# Side chains at the interface: a minibinder for aspartate 1-decarboxylase

The target was bacterial aspartate 1-decarboxylase.

Target sequence: MAYRKMLKSKIHRACVTQADLDYEGSITISPELLKAANILPYEAVNVWNITAGTRFETYAITGEKGSTDICVNGAAAHLVTPGDLVIIASFTQILEEDCAAHEPTVVFVDQFNRLKEIRPERIGVKNKIPCSA

Starting binder sequence: HLTEAEKREYLRLGRKYRREMKRLYKELQRMLASGQYSEANEAAAREMIALIEQALLEANRSGLPTKAELRYVASQIRLAKAWIRRARAQ

Structure prediction before any mutation:
Amino acid sequence: MAYRKMLKSKIHRACVTQADLDYEGSITISPELLKAANILPYEAVNVWNITAGTRFETYAITGEKGSTDICVNGAAAHLVTPGDLVIIASFTQILEEDCAAHEPTVVFVDQFNRLKEIRPERIGVKNKIPCSA
Amino acid sequence: HLTEAEKREYLRLGRKYRREMKRLYKELQRMLASGQYSEANEAAAREMIALIEQALLEANRSGLPTKAELRYVASQIRLAKAWIRRARAQ
């Protein structure tokens, strides 16, 4: 029996609103976005900072209902600046025979971190010329 | 449930956030007047200005703000500042 670590969900291009060095390491995200991305409190996430090119692993904690805050807490706060755009990704273990049917969820937000759209991960293809055999 | 010290602190934060909202309002107005931003950024700035106008009207009518009201306004101020920083970097 074999498992593969597969992308479960991502919150795409959210805006960091606060970096707080004086709190335990975590990332604060609204309950609405966590629910949309199927991320539980204390669940491990990867944060990919598009603006700065940094990345780190942390865990999610629940922010206030209706809040638009995305707050990076603890030592990882050195890796972000308010205004940075990030991808917050979650992963799960999928039994190998189930992977073909697995569809990751992408959560899109507007400029104010409000939920805009939820859809399956779509393969992006830039204008690449395949290598000849 | 609030002590007198807590009531004074909530009033202090309310005044602080009112001043910050007024500052952000003027900054957003200057950004719109500049004509240097995309249509999408200008629309977002106008939406943010309208939200600040409503919050300032409510603050003029309110007495002691609740803790939840203060947290909400603080988060909106943080979002506006982060958005302005990003918009200026484009």

All structures and outcomes here were model predictions, and none was tested experimentally.

## 1. A5E and A82R

In the starting design, the first reference, binder Ala5 had no lasting target contact, while Ala82 on helix 3 rested against target Pro82. Under these replacements, the predicted interface became weaker. No reliable pose emerged; arginine may have been too bulky at position 82.

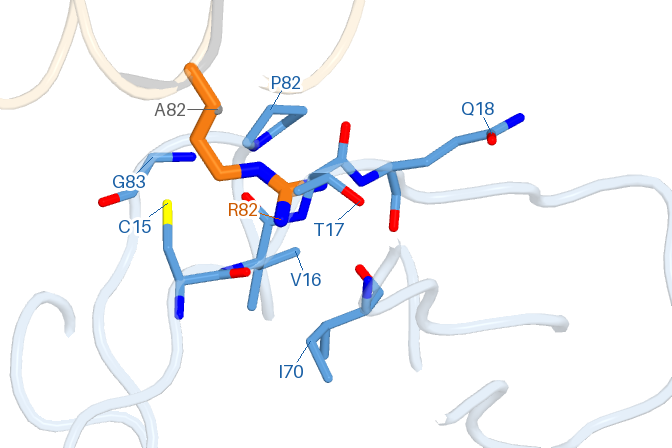
A82R overlaid on the reference pose, with the old side chain gray, the new one orange, and target residues, including Pro82 and Gly83, blue. The close-ups each come from a single predicted structure, whose polar contacts are dashed; a bond that most other predictions lack is treated as absent in the text.

## 2. Q76S and L79T

On binder helix 3, Gln76 grazed target Thr68, and Leu79 lay against target Thr68 and Phe112. Introducing the pair brought a decline in predicted binding. The binder could not be placed with confidence, perhaps because threonine offered less hydrophobic surface than leucine.

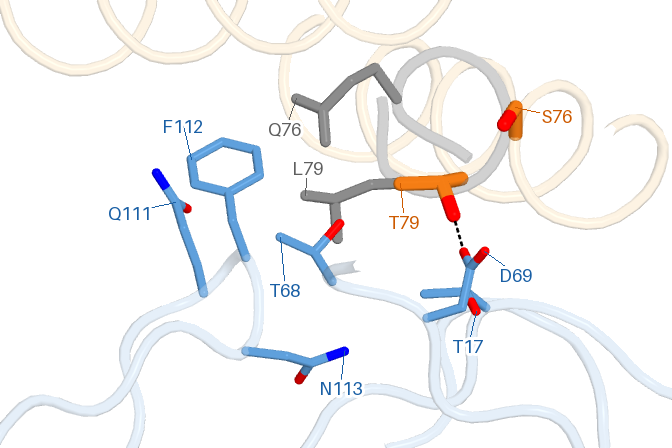
L79T and Q76S near target Thr68, Asp69 and Phe112.

## 3. A44H and R71H

Binder Ala44 on helix 2 touched target Phe112, and Arg71 on helix 3 formed a salt bridge with target Glu64. The variant's modelled grip loosened. Its pose was uncertain, leaving both crowding by histidine and loss of the charge pair as possible causes.

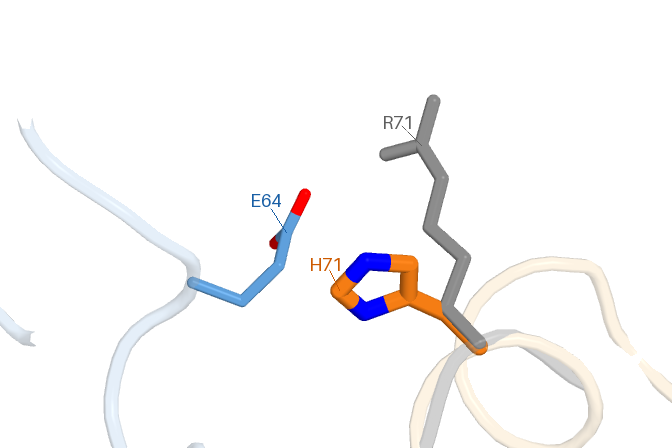
R71H overlaid on the reference pose beside target Glu64.

## 4. S75R and A82R

Binder Ser75 on helix 3 brushed target Ser67, Thr68 and Asp69, while Ala82 met target Pro82. The computed verdict was reduced binding. No dependable pose was found, and long arginines plausibly fitted poorly where small residues had faced the target.

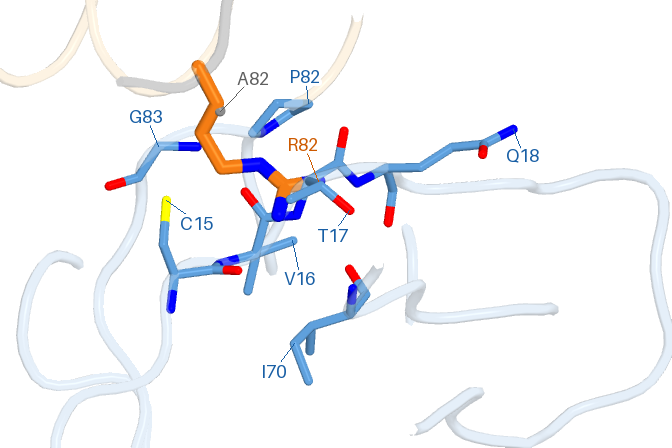
A82R overlaid on the reference pose near target Cys15, Pro82 and Gly83.

## 5. L79F and R86K

Binder Leu79 contacted target Thr68 and Phe112, and Arg86, late in helix 3, leaned on target Leu85. Under these replacements, the modelled interface weakened. Both kept their chemical class, so shape may have mattered, but there was no trustworthy pose to check.

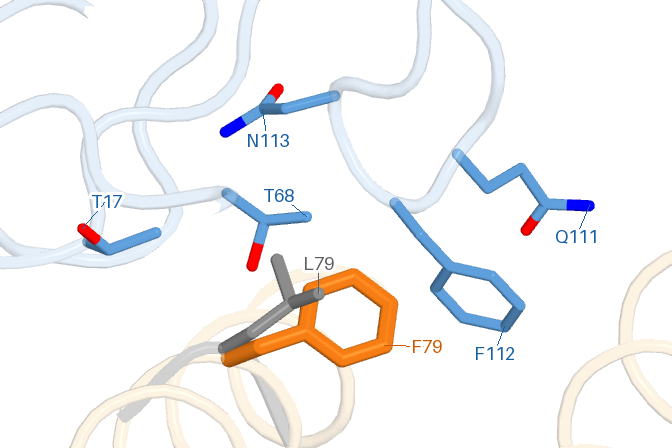
L79F overlaid on the reference pose near target Thr68 and Phe112.

## 6. A40R and E47R

On binder helix 2, Ala40 skimmed target Gln111, while Glu47 lay against target Phe112 and paired with target Arg114. Introducing the arginines lowered predicted binding. The pose was unresolved, although reversing the charge at position 47 could have turned attraction into repulsion.

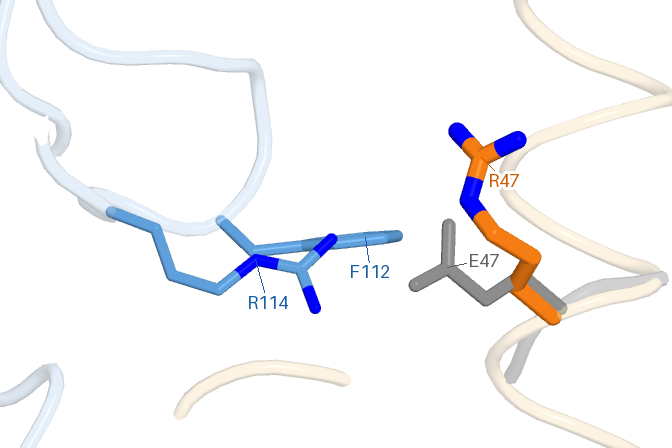
E47R overlaid on the reference pose beside target Phe112 and Arg114.

## 7. R85M and R86T

Binder Arg85 touched target Pro82 and hydrogen-bonded to its backbone, and Arg86 contacted target Leu85. The variant's predicted grip slackened. No clear pose resulted. Methionine's inability to donate that bond, or threonine's short reach, may have contributed.

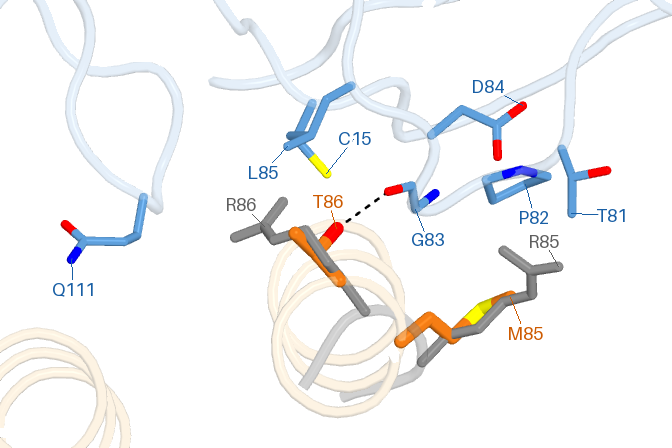
R85M and R86T near target Pro82, Gly83 and Leu85.

## 8. R71V and R78V

Binder Arg71 paired with target Glu64. Arg78, also on helix 3, hydrogen-bonded to target Gln18 and formed a salt bridge with target Asp69. The predicted verdict was greatly improved binding, and this variant became the reference.

The pose shifted: Val78 settled against target Pro82, while Val71 only grazed target Gln18 and Asp69. Binder Met48, Leu51 and Ser75 gained packing against target Gln111, Phe112 and Thr17, respectively. Binder Ala44 lost its packing with target Phe112, and target Pro82 lost its packing with binder Ala82 and its hydrogen bond from binder Arg85. The shorter side chains probably allowed a better overall seating, though neither could be credited alone.

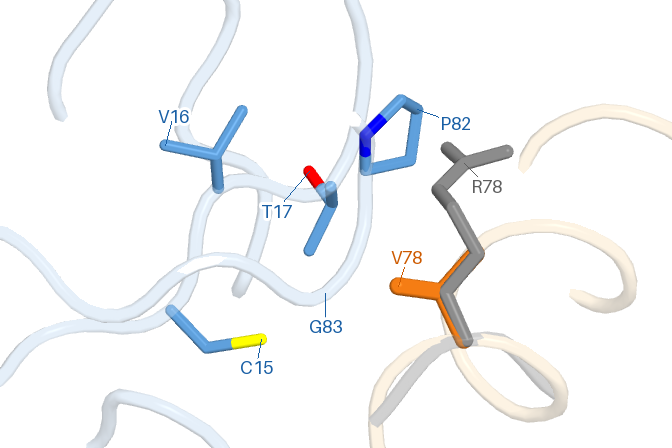
R78V near target Thr17 and Pro82, with the old binder overlaid on the new pose.

## 9. L79A and A82L

Binder Leu79 now nestled among target Cys15, Thr17 and Phe112, and Ala82 met target Gly83. Introducing this swap brought a steep decline in predicted binding. No reliable pose remained, possibly because it left a cavity at position 79 and overfilled position 82.

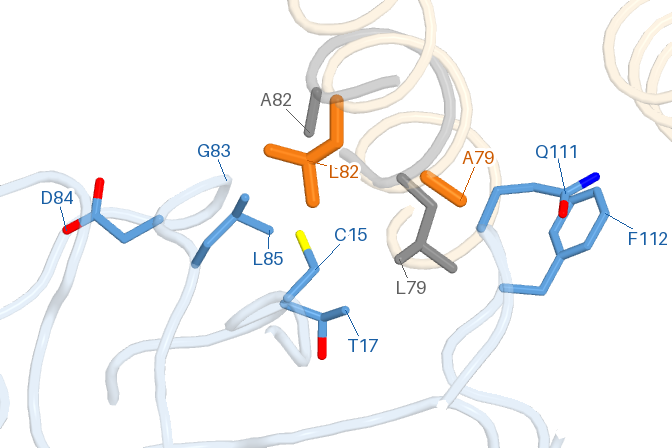
L79A and A82L overlaid on the reference pose near target Cys15, Gly83 and Phe112.

## 10. L51F and V71R

Binder Leu51 on helix 2 touched target Phe112, and Val71 brushed target Gln18 and Asp69. The modelled grip tightened, and both replacements were carried forward.

The restored Arg71 hydrogen-bonded to target Gln18, as did binder Ser75, and the backbone of binder Ala44 bonded to target Gln111. Phe51 had no persistent contact. The new polar bonds likely helped, with arginine serving a different partner than in the starting pose.

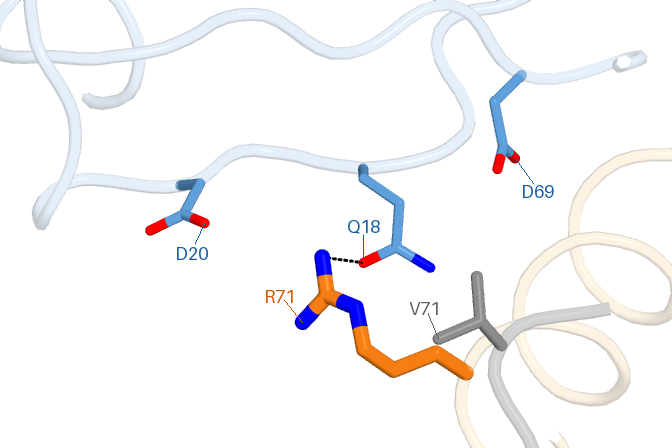
V71R beside target Gln18, Asp20 and Asp69.

## 11. A44M and R71N

Binder Ala44 bonded through its backbone to target Gln111, and Arg71 bonded to target Gln18. Under these replacements, the predicted interface became much weaker. Met44 lay against target Gln111 and Phe112, but Asn71 made no lasting contact, and binder Glu47 and Ser75 lost bonds to target Gln111 and Gln18, respectively. The added packing apparently could not offset the lost hydrogen bonds.

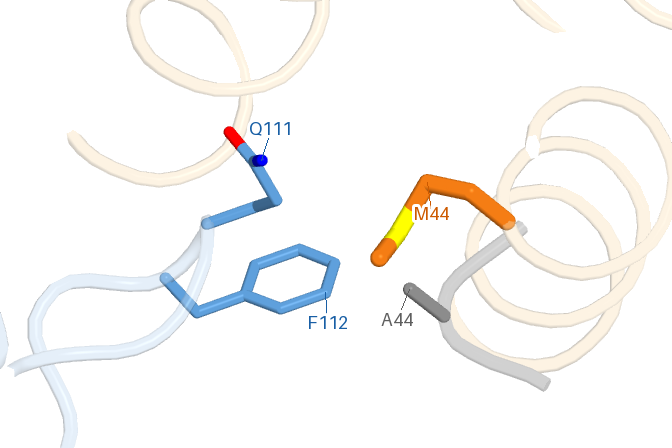
A44M beside target Gln111 and Phe112.

## 12. L79E and R86Y

Binder Leu79 sat among target Cys15, Thr17 and Phe112, with Arg86 against target Leu85. Introducing the pair sharply reduced predicted binding. The pose was uncertain; burying glutamate's charge in a largely nonpolar site was a plausible cost.

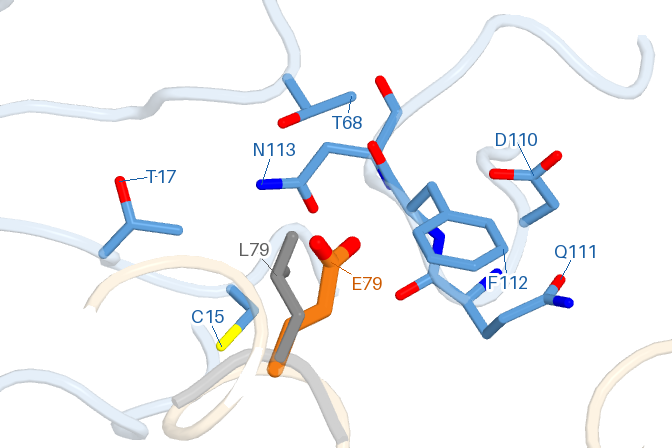
L79E overlaid on the reference pose near target Cys15, Thr17 and Phe112.

## 13. A44T and E47W

Binder Ala44 and Glu47 both bonded to target Gln111, and Glu47 also engaged target Phe112 and Arg114. The variant's computed grip loosened greatly. No convincing pose emerged. Tryptophan could not supply a salt bridge, and either larger residue may have crowded the target loop.

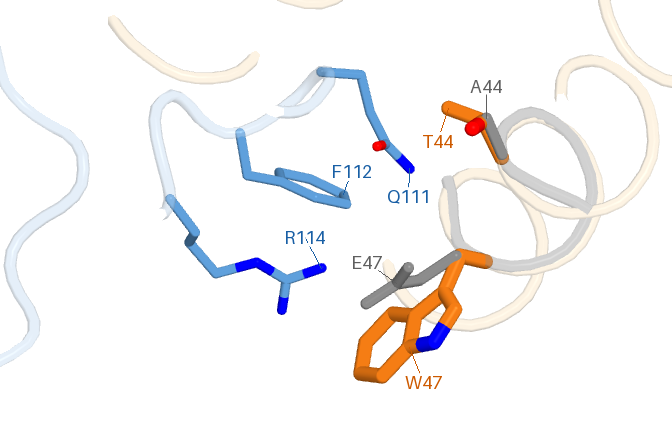
E47W and A44T overlaid on the reference pose near target Gln111, Phe112 and Arg114.

## 14. A44E and S75R

Binder Ala44 bonded to target Gln111, while Ser75 touched target Thr17 and hydrogen-bonded to target Gln18 and Asp69. The predicted verdict was reduced binding. Yet Glu44 kept the backbone bond, Arg75 formed a salt bridge with target Asp69, and binder Phe51 reached target Phe112. The contacts did not explain the decline.

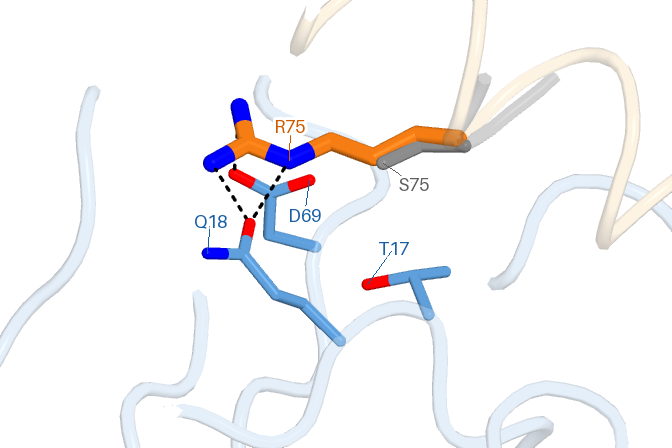
S75R beside target Thr17, Gln18 and Asp69.

## 15. A40E and Q76L

Binder Ala40 had no stable partner, and Gln76 hydrogen-bonded to target Thr68. Under these replacements, the modelled interface became stronger, making this the reference.

Glu40 formed a salt bridge with target Lys116, and Leu76 lightly touched target Phe112. Binder Phe51 gained packing against that same ring, while Glu47 lost its bond to target Gln111. The charge pair and the added hydrophobic cover may both have helped.

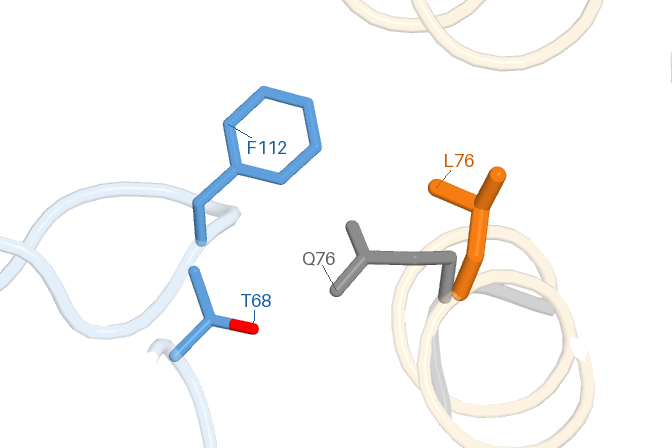
Q76L near target Thr68 and Phe112.

## 16. F51Y and L79W

Binder Phe51 and Leu79 both contacted target Phe112, with Leu79 also meeting target Cys15 and Thr17. Introducing the larger aromatics produced a large fall in predicted binding. The binder had no dependable placement, perhaps because tryptophan exceeded the space leucine had filled.

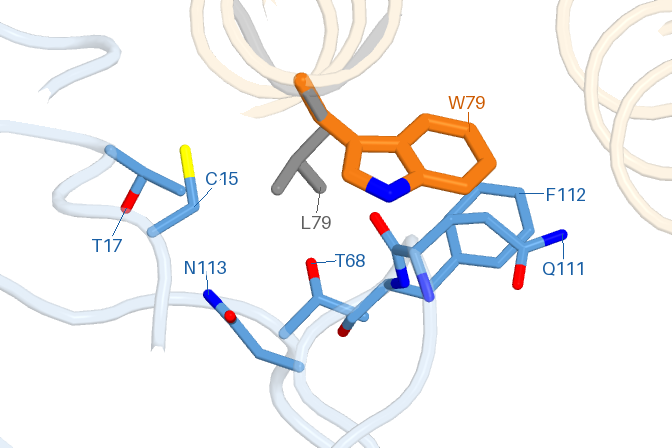
L79W overlaid on the reference pose near target Cys15, Thr17 and Phe112.

## 17. L79P and W83F

Binder Leu79 occupied the same site, and Trp83, a helical turn away, lay against target Gln111. The predicted grip loosened markedly. Pro79 lacked the packing with target Thr17, Phe83 only skimmed target Gln111, and binder Glu40 lost its salt bridge. Binder Glu47 also approached the like-charged target Asp110. Proline may have distorted helix 3 and unsettled the wider interface.

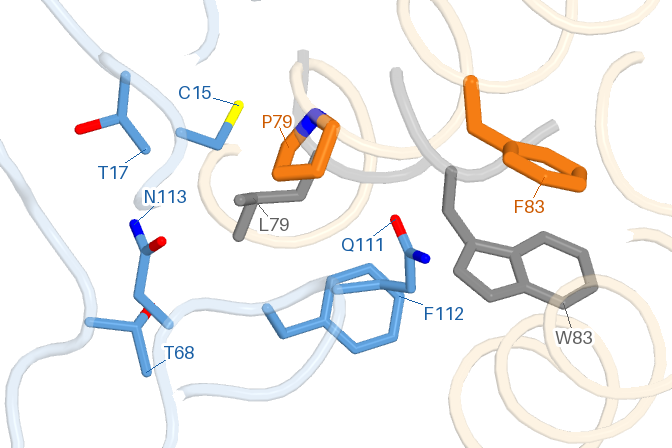
L79P and W83F near target Cys15, Gln111 and Phe112.

## 18. E40R and A82F

Binder Glu40 paired with target Lys116, and Ala82 grazed target Cys15 and Gly83. The computed verdict was greatly reduced binding. Arg40 put a positive charge near target Lys116, Phe82 pressed against target Gly83, and binder Ala44 lost its backbone bond. Repulsion and bulk probably outweighed the contacts gained by binder Glu47 and Phe51.

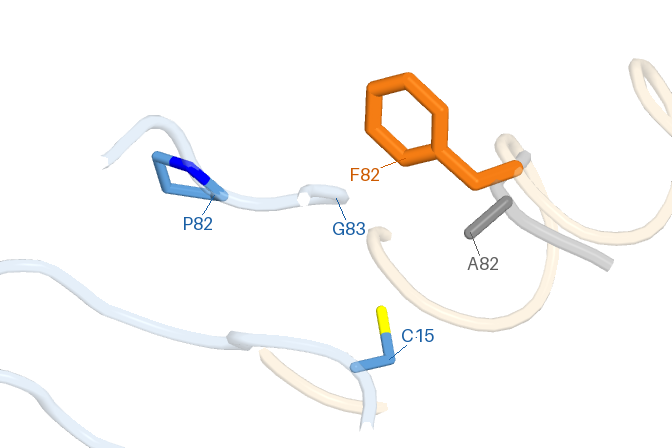
A82F near target Cys15, Pro82 and Gly83.

## 19. A82S and R86M

Binder Ala82 lightly touched target Cys15 and Gly83, and Arg86 rested on target Leu85. Under these replacements, the predicted interface became neither appreciably stronger nor weaker, and the reference was kept. Ser82 made only glancing contacts, and Met86 preserved the packing, suggesting that smallness mattered at position 82, and chain length more than charge at 86.

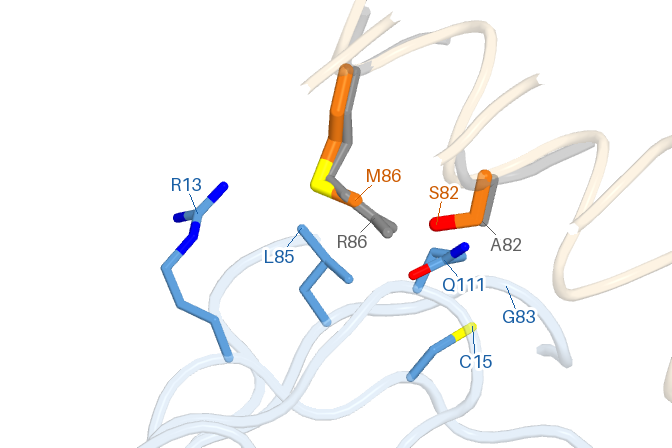
R86M and A82S near target Cys15, Gly83 and Leu85.

## The final design and the target's preferences

Variant 15 was the best overall, with predicted binding far better than the start's. It carried A40E, L51F, Q76L and R78V, position 71 having returned to arginine.

Final sequence: HLTEAEKREYLRLGRKYRREMKRLYKELQRMLASGQYSEENEAAAREMIAFIEQALLEANRSGLPTKAELRYVASLIVLAKAWIRRARAQ

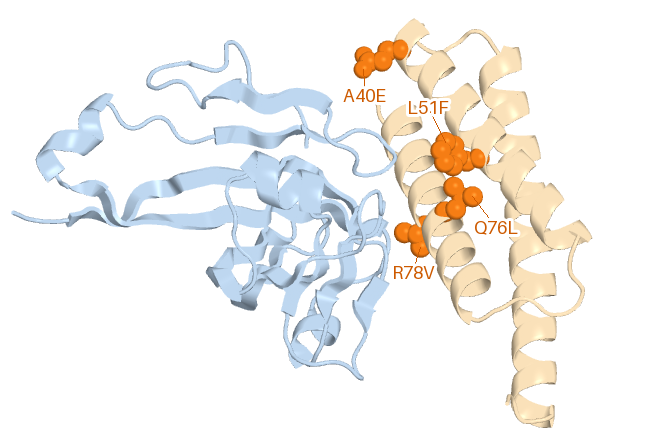
The final complex, with the target pale blue, the binder pale orange, and side chains that differ from the start as orange spheres.

The predictions favored a hydrophobic center, with binder Leu79 against target Cys15, Thr17 and Phe112, and binder Met48 and Phe51 also covering that phenylalanine. Nearby, they favored compact Val78 against target Pro82, broad Trp83 against target Gln111, and a long side chain at 86 against target Leu85.

Around this center, the favored binder had acidic residues at 40 and 47 facing target Lys116 and Arg114. Its Arg71 and Ser75 hydrogen-bonded to target Gln18, its Arg85 to the backbone of target Gly83, and its Ala44 backbone to target Gln111.

The predictions disfavored replacing binder Leu79, placing positive charge at 40 or 47, and adding bulk at 44, 75 or 82, where only serine at 82 was tolerated. Because the replacements always came in pairs, these preferences for individual positions remained inferences.